# Tuning a minibinder against a bacterial nucleotide kinase

The surface this binder covers on its target, a bacterial nucleotide kinase, runs from a helical stretch of mixed charged and nonpolar residues, past a histidine-bearing loop, to a patch containing tryptophans. The binder has 67 residues and meets this surface with its second and third helices and its C-terminal tail.

Target sequence: MKNLVVIGGPKGVGKSAVCRELLSRIDKAVWLDGDWCWLMHPWQVTNETQAMVERNIIVLLRNYLACSAYETIIFDWVLHSELIVRTILSGLQDLECRLTRVSLVCTPEELRARLIADARPPSALDEGVLRLPLYQALDAPCLDTTGLTVSQVVDRVQEMIRTGSKHS

Starting binder: SEALREMIAILREAIENPSPDAKEIFLAVARQYEDTPFEDTPENRALMKEVLQLLAEVLSMVDYRSQ

Computed backbone of the complex, before any changes:
């Protein structure tokens, strides 16, 4: 039974760094960042492009779950809403896998500092910080990354994978 | 609890009648949510969860990949 690891969290919290290190530690793993499906020019957000991106994410995850080369599929995206998560997972419901969900969070002060370090404009700081509470309402555990190194966060995620709930 | 119910009503209206103001509504209600103290009761915990779920839905209506 394959592992599907779904990592949510606000922009700036460190999802990419965590996923990159997690990938390096797990044999037969593959990583999809939902934002890669938005790499287009010009960048255009419409009902059509949103639906296309969601379909493409689902198709990629289905292909990874079907490929015998991979045993662990890592998927990360902002995932601030159960509706977004439910849409993705419903496209996979006919495939058997062990699901581990976690949202990476931190204090508002630390997120603001990380966004400043990423050279985000001042207008994006308040918007980013105001999204943090949304993760409290999800059916996924939150992992508080405040004061943790990337390596320490990955240790915690790997423990969740070893002890995570099984659903197909 | 009165403030939480008002937030819910505002957010439900924004979802049912989409408008170009949805981003401003999200920011205003999210800020009010963070600035308002609530007594820790089972009723308030349920209302707070509903506010956060509705905020997430309004954000999805205006989400262009946040910066």
């Amino acid at each position: 039974m394959k592992n599907l690891v779904v990592i949510g969290g606000p922009k700036g919290v460190g999802k990419s760094a965590v996923c990159r290190e997690l990938l390096s530690r797990i044999d037969k793993a593959v990583w999809l960042d939902g934002d890669w499906c938005w790499l287009m020019h010009p960048w255009q957000v419409t009902n059509e492009t949103q639906a296309m991106v969601e379909r493409n994410i689902i198709v990629l995850l289905r292909n990874y779950l079907a490929c015998s080369a991979y045993e662990t599929i890592i998927f990360d995206w902002v995932l601030h809403s159960e509706l977004i998560v439910r849409t993705i997972l419903s496209g996979l419901q006919d495939l058997e896998c062990r699901l581990t969900r976690v949202s990476l969070v931190c204090t508002p002060e630390e997120l603001r500092a990380r966004l400043i370090a990423d050279a985000r404009p001042p207008s994006a700081l308040d918007e980013g910080v105001l999204r943090l509470p949304l993760y409290q309402a999800l059916d996924a555990p939150c992992l508080d990354t405040t004061g943790l190194t990337v390596s320490q966060v990955v240790d915690r995620v790997q423990e969740m994978i070893r002890t995570g709930s099984k659903h197909s | 609890s009165e403030a939480l119910r008002e937030m819910i009503a505002i957010l439900r209206e924004a979802i049912e009648n989409p408008s170009p103001d949805a981003k401003e509504i999200f920011l205003a209600v999210a800020r009010q949510y963070e600035d308002t103290p609530f007594e820790d009761t089972p009723e308030n915990r349920a209302l707070m969860k509903e506010v956060l779920q509705l905020l997430a839905e309004v954000l999805s209506m205006v989400d262009y990949r946040s910066q």

All structures and binding effects here are predictions from computer models of the interface, and none is measured. Each trial mutates the best design so far, called the incumbent, and is compared with it.

## Trial 1: L27D

The L27D variant, set against the incumbent, is predicted to bind far more weakly. Binder L27, in helix 2, rests against target E127, and without it the model finds no reliable binding arrangement. Aspartate removes nonpolar surface and puts a negative charge beside a glutamate, either of which could explain the loss. The starting design stays.

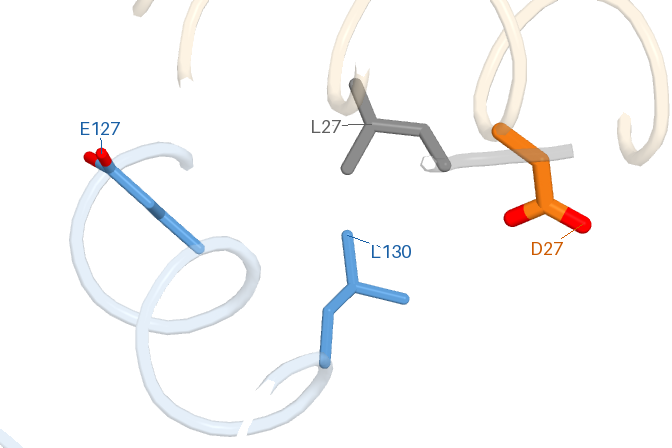
L27D near target E127 and L130, with the old side chain gray, the new one orange and target residues blue. Dashes in these pictures mark polar contacts in a single prediction; some don't hold up in repeat predictions, and the text doesn't count them.

## Trial 2: K23E, Y33E and R65M

The effect of K23E, Y33E and R65M is a large drop in predicted binding. In helix 2, binder K23 forms a salt bridge with target E127, and Y33 grazes target P133 and Q136. The tail's R65 lies against target W38 and W43. Reversing the charge at 23 plausibly turns attraction into repulsion, but the variant has no dependable placement and the blame cannot be divided.

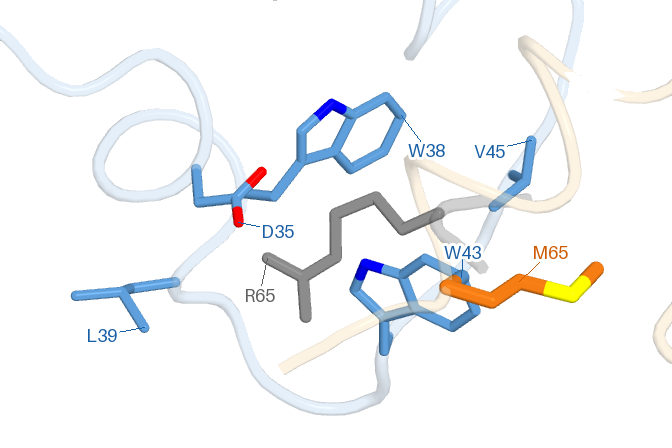
R65M near target D35, W38 and W43.

## Trial 3: R65I

Consider R65I, which is expected to worsen binding. This isolates the tail arginine, and again the model cannot settle on a complex. Arginine's long chain and flat, charged end suit aromatic rings such as target W38 and W43. Short, branched isoleucine probably cannot reproduce that fit, despite being hydrophobic.

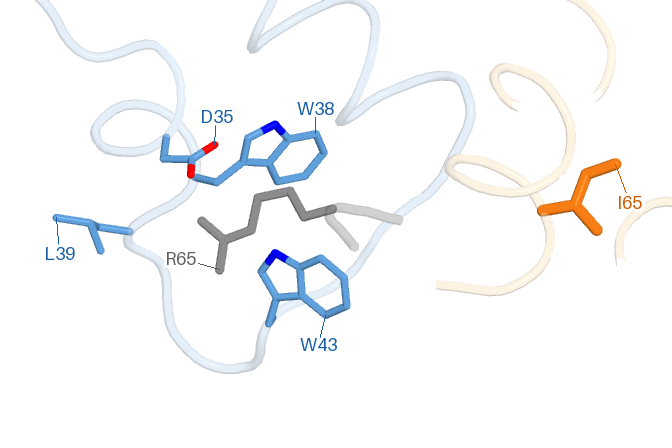
R65I laid onto the earlier design's pose, near target D35, W38 and W43.

## Trial 4: L27N, K49L and R65E

For L27N, K49L and R65E, the predicted outcome is a large loss of affinity. The mutations replace the binder side chains touching target E127, A137 and the W38/W43 pair, respectively, and no trustworthy complex emerges. Positions 27 and 65 have already proved sensitive alone, so this says little about K49 in helix 3.

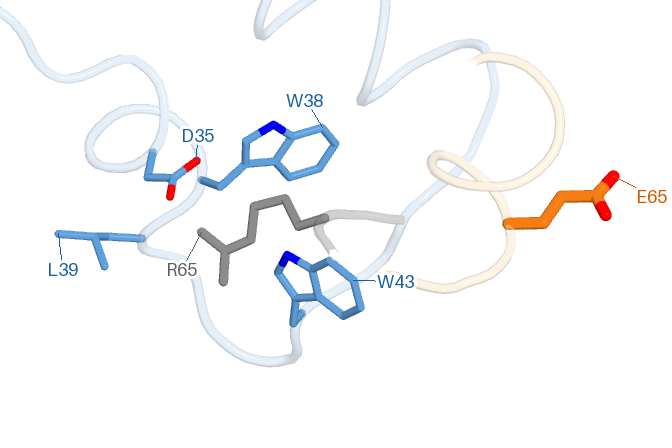
R65E laid onto the earlier design's pose, near target D35, W38 and W43.

## Trial 5: A56G

I'd call A56G a winner for predicted binding. Binder A56, in helix 3, touches target H80, S81 and L134. Glycine gives up those contacts, but its backbone forms a hydrogen bond with H80. Although glycine usually costs helix stability, losing the methyl group here may let the helix approach the target loop more closely. This variant becomes the incumbent.

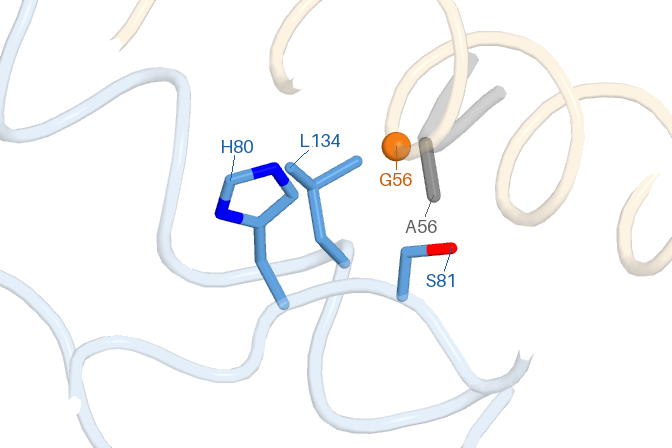
A56G near target H80, S81 and L134.

## Trial 6: M7Q, Q53N and Q67N

Set against the incumbent, the variant with M7Q, Q53N and Q67N is predicted to bind about equally well. Binder position 7, in helix 1, makes no lasting contact either way, and position 53, in helix 3, only brushes target A137. At the tail's tip, Q67 hydrogen-bonds to target K11 and touches W43, whereas the shorter asparagine just grazes K11.

Meanwhile binder Y64 trades target V45 for contact with I84 and a hydrogen bond to E54, which may compensate. The mutations are not kept.

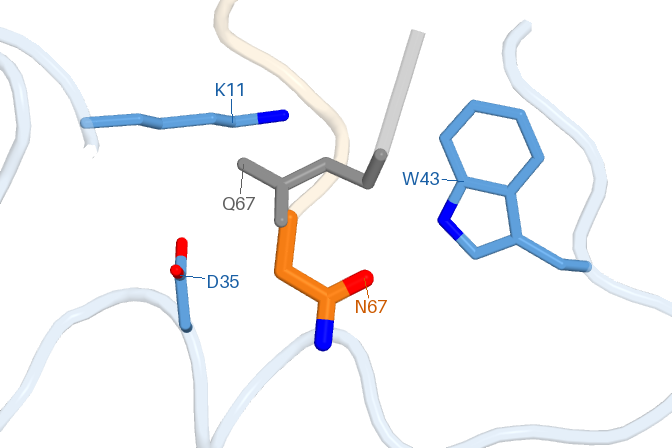
Q67N near target K11, D35 and W43.

## Trial 7: E13D, Q53N and Y64L

With E13D, Q53N and Y64L, modelled binding is greatly reduced. Binder E13 has no stable contact with the target, and Q53N was tolerated in trial 6. In the incumbent, the tail's Y64 lies against target W38, V45 and Q50, so losing its ring is a tempting explanation. However, the mutations arrive together and the variant has no reliable placement, so that is only a guess.

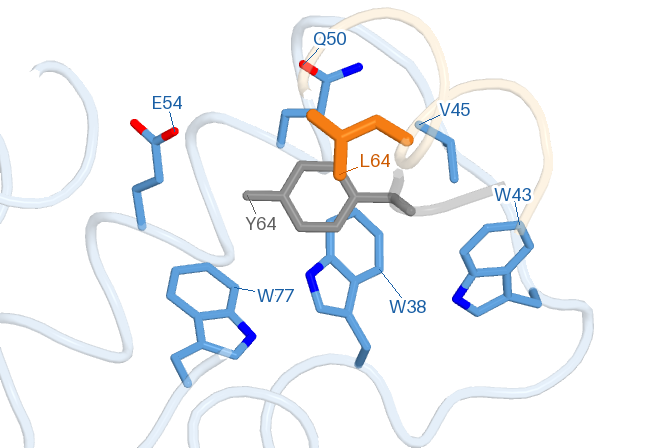
Y64L near target W38, V45 and Q50.

## Trial 8: L52F

Consider L52F, which is predicted to weaken binding sharply. Binder L52, in helix 3, fits against target P133 and A137. These small residues sit on a helix and have little freedom to move aside. Phenylalanine's rigid ring is probably too bulky, and the model finds no convincing complex. L52 stays.

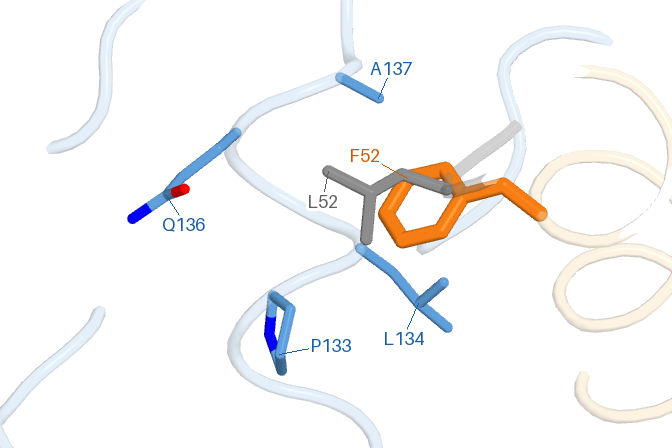
L52F near target P133, L134 and A137.

## Trial 9: R31L, K49F and Y64D

For R31L, K49F and Y64D, the prediction is a large loss of affinity. Binder R31, in helix 2, lies against target L130, K49 against A137, and Y64 against W38, V45 and Q50. Aspartate seems ill-suited to that last, largely nonpolar site, and phenylalanine may crowd A137. With no dependable structure for the variant, neither idea can be checked.

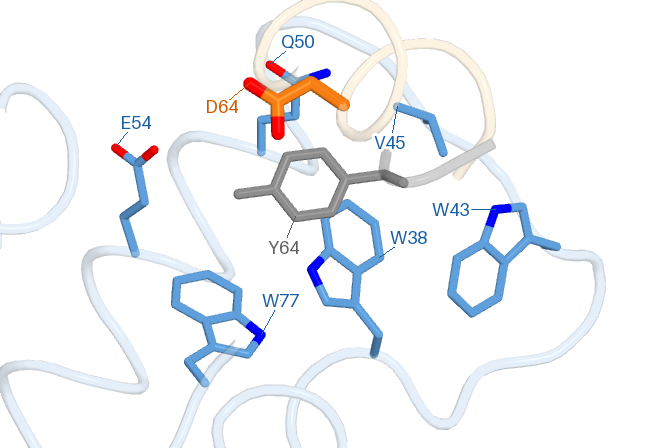
Y64D laid onto the earlier design's pose, near target W38, V45 and Q50.

## Trial 10: V62F, Y64L and Q67N

I'd call the combination of V62F, Y64L and Q67N a big winner for predicted binding. At the end of binder helix 3, V62 makes no lasting contact, while F62 lightly touches target W43, V45 and R131. Binder L64 keeps the tyrosine's contacts with target W38 and Q50 and adds backbone hydrogen bonds to W38 and W77. Binder N67 leaves target K11 and W43, hydrogen-bonding instead to D35, through both backbone and side chain, and to R120.

The tail appears to have reseated itself. Y64L was part of a losing variant in trial 7 and Q67N part of a neutral one in trial 6, so their setting seems to matter. No mutation can take sole credit, and all three enter the incumbent.

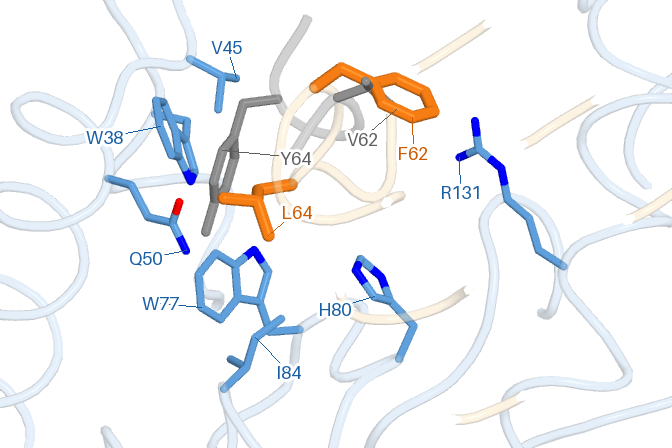
Y64L and V62F near target W38, V45, Q50, W77 and R131.

## Trial 11: K23N, R31V and L64V

The variant with K23N, R31V and L64V is expected to bind far more weakly than the incumbent. Binder N23 cannot maintain the salt bridge to target E127, though V31 still touches target L130. Binder V64 contacts target V45 and Q50 but loses the packing against W38 and the backbone bonds to W38 and W77. Binder N67 also loses a hydrogen bond to target D35. Helix 2 and the tail both give up contacts, and either could account for the drop.

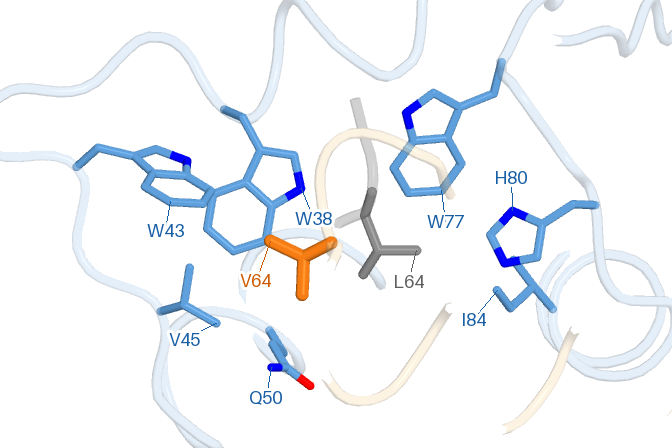
L64V near target W38, V45, Q50 and W77.

## Trial 12: E34R

The effect of E34R is an improvement in predicted binding. Binder E34, in helix 2, only skims target L130 and P133. Arginine lies along L130 and forms a salt bridge with target D126, and binder R31 now pairs with D126 too. Swapping a negative charge for a long, positive side chain likely suits this acidic stretch of the target. E34R is carried forward.

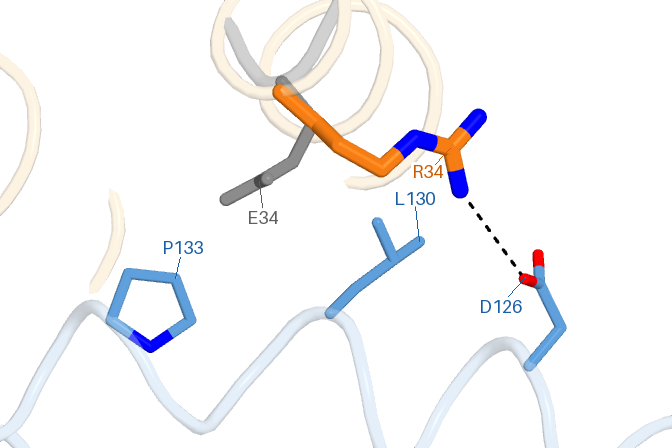
E34R near target D126, L130 and P133.

## Trial 13: R31A

Consider R31A, which the model expects to worsen binding. Alanine loses the salt bridge to target D126 and scarcely reaches L130. Binder R34 loses its own bridge to D126 as well, suggesting that the two arginines work as a pair. R31 is retained.

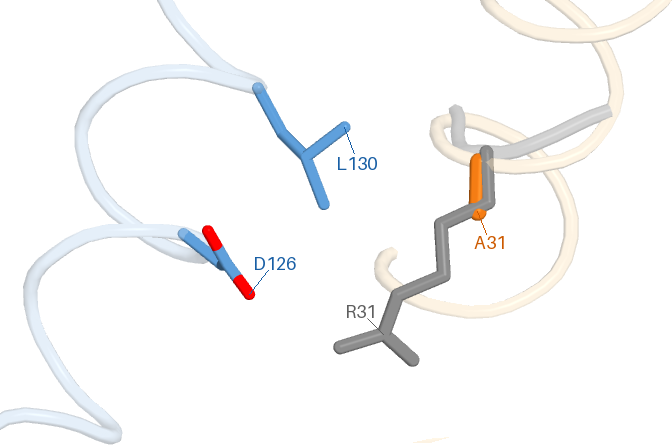
R31A near target D126 and L130.

## Trial 14: K49R

For K49R, the predicted outcome is a loss of affinity. Locally the mutation looks attractive: arginine keeps the contact with target A137, hydrogen-bonds to its backbone and forms a salt bridge with target D139. In the tail, however, binder D63 loses its salt bridge to target K11, and binder R65 loses contact with target D35. A gain at one end may shift the binder at the other's expense. K49 stays.

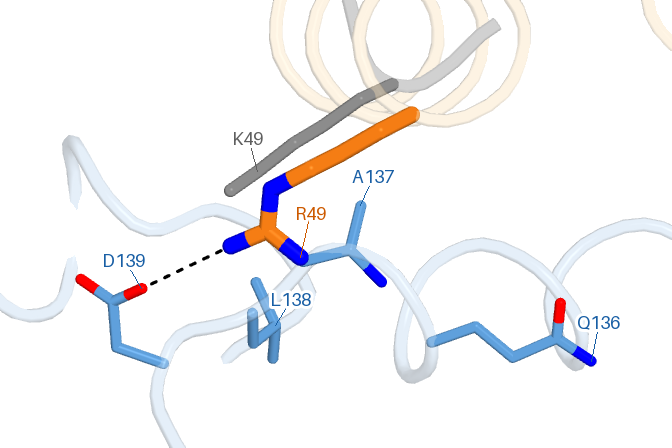
K49R near target A137 and D139.

## Trial 15: L52Y

I'd call L52Y a heavy loser for predicted binding. Like phenylalanine, tyrosine replaces the leucine against target P133 and A137 and leaves no reliable complex. That both aromatic residues fare so badly supports the inference that this site has no room for a ring.

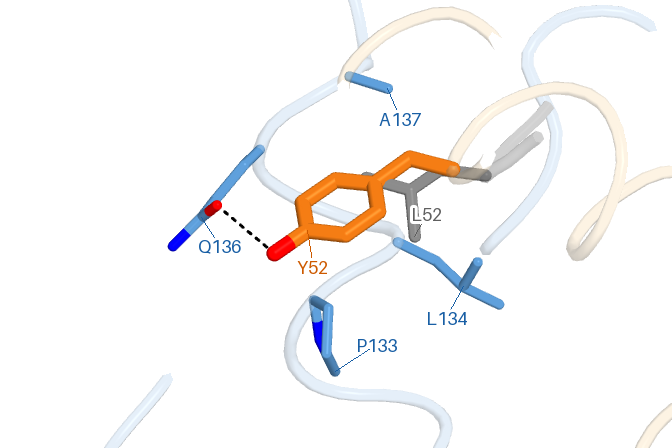
L52Y near target P133, L134 and A137.

## Trial 16: S60D

The S60D variant, set against the incumbent, is a weaker binder in the model. Binder S60, in helix 3, hydrogen-bonds to target H80. Aspartate bonds to both H80 and S81, and binder L52 gains contact with target L134. But binder G56 loses its backbone bond to H80, and binder F26 loses contact with target R131. The larger, charged side chain may disturb the close approach that glycine allows, so serine stays.

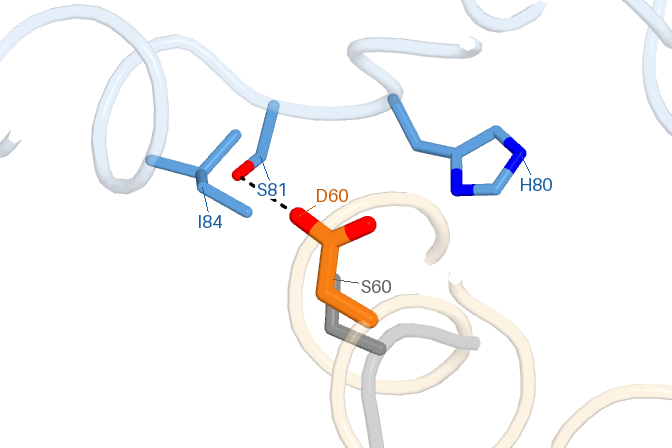
S60D near target H80, S81 and I84.

## Trial 17: N67D

With N67D, predicted binding is comparable to the incumbent's. The binder's terminal asparagine hydrogen-bonds to target D35, whereas aspartate loses those bonds and places like charges close together. Binder R65 also loses contact with D35. The contacts do not explain why this costs so little, and the incumbent stands.

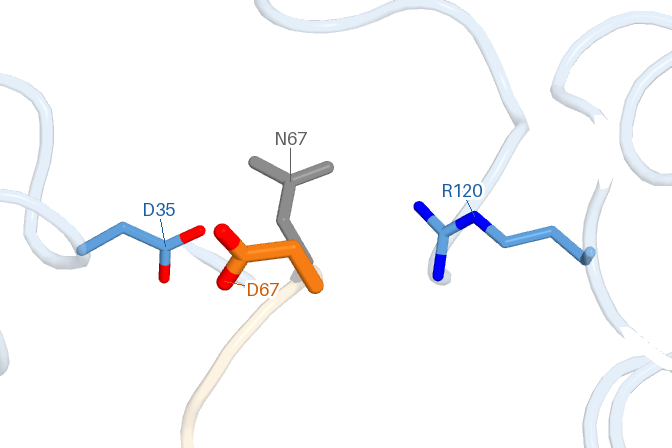
N67D near target D35 and R120.

## The final design

The best design overall carries E34R, A56G, V62F, Y64L and Q67N. It is predicted to bind far better than the start, and its interface is modelled with confidence.

Final binder: SEALREMIAILREAIENPSPDAKEIFLAVARQYRDTPFEDTPENRALMKEVLQLLGEVLSMFDLRSN

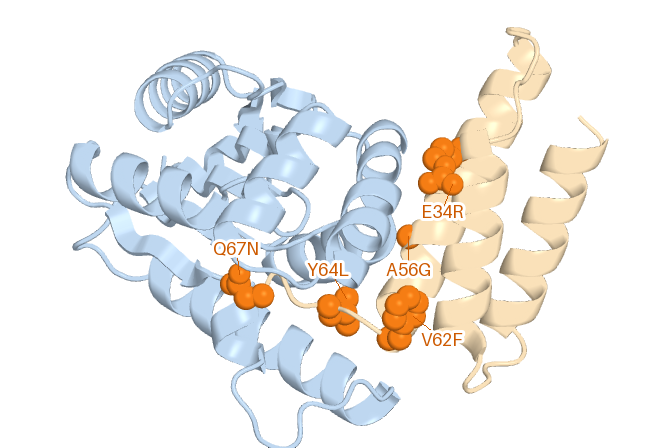
The whole final complex, with the target pale blue, the binder pale orange and side chains that differ from the start as orange spheres.

## What this target wants

Along binder helix 2, the predictions favor long, positive side chains facing the target's acids: K23 for E127, and R31 and R34 for D126, with both arginines also covering target L130. They favor leucine at 27, and an acid there is best avoided.

In helix 3, they favor a close fit. Leucine at 52 suits target P133 and A137, where aromatic rings fare badly. Glycine at 56 and serine at 60 hydrogen-bond to target H80, while binder F26 (from helix 2), L55 and L59 supply packing around target R131 and L134.

In the tail, they favor arginine at 65 against target W38 and W43, and L64 by target W38, Q50 and W77, introduced together with F62 and N67. Binder D63 pairs with target K11 and R131, while position 67 tolerates aspartate. Finally, the predictions favor judging the whole interface, since K49R and S60D each add local bonds, lose others elsewhere and are expected to bind less well.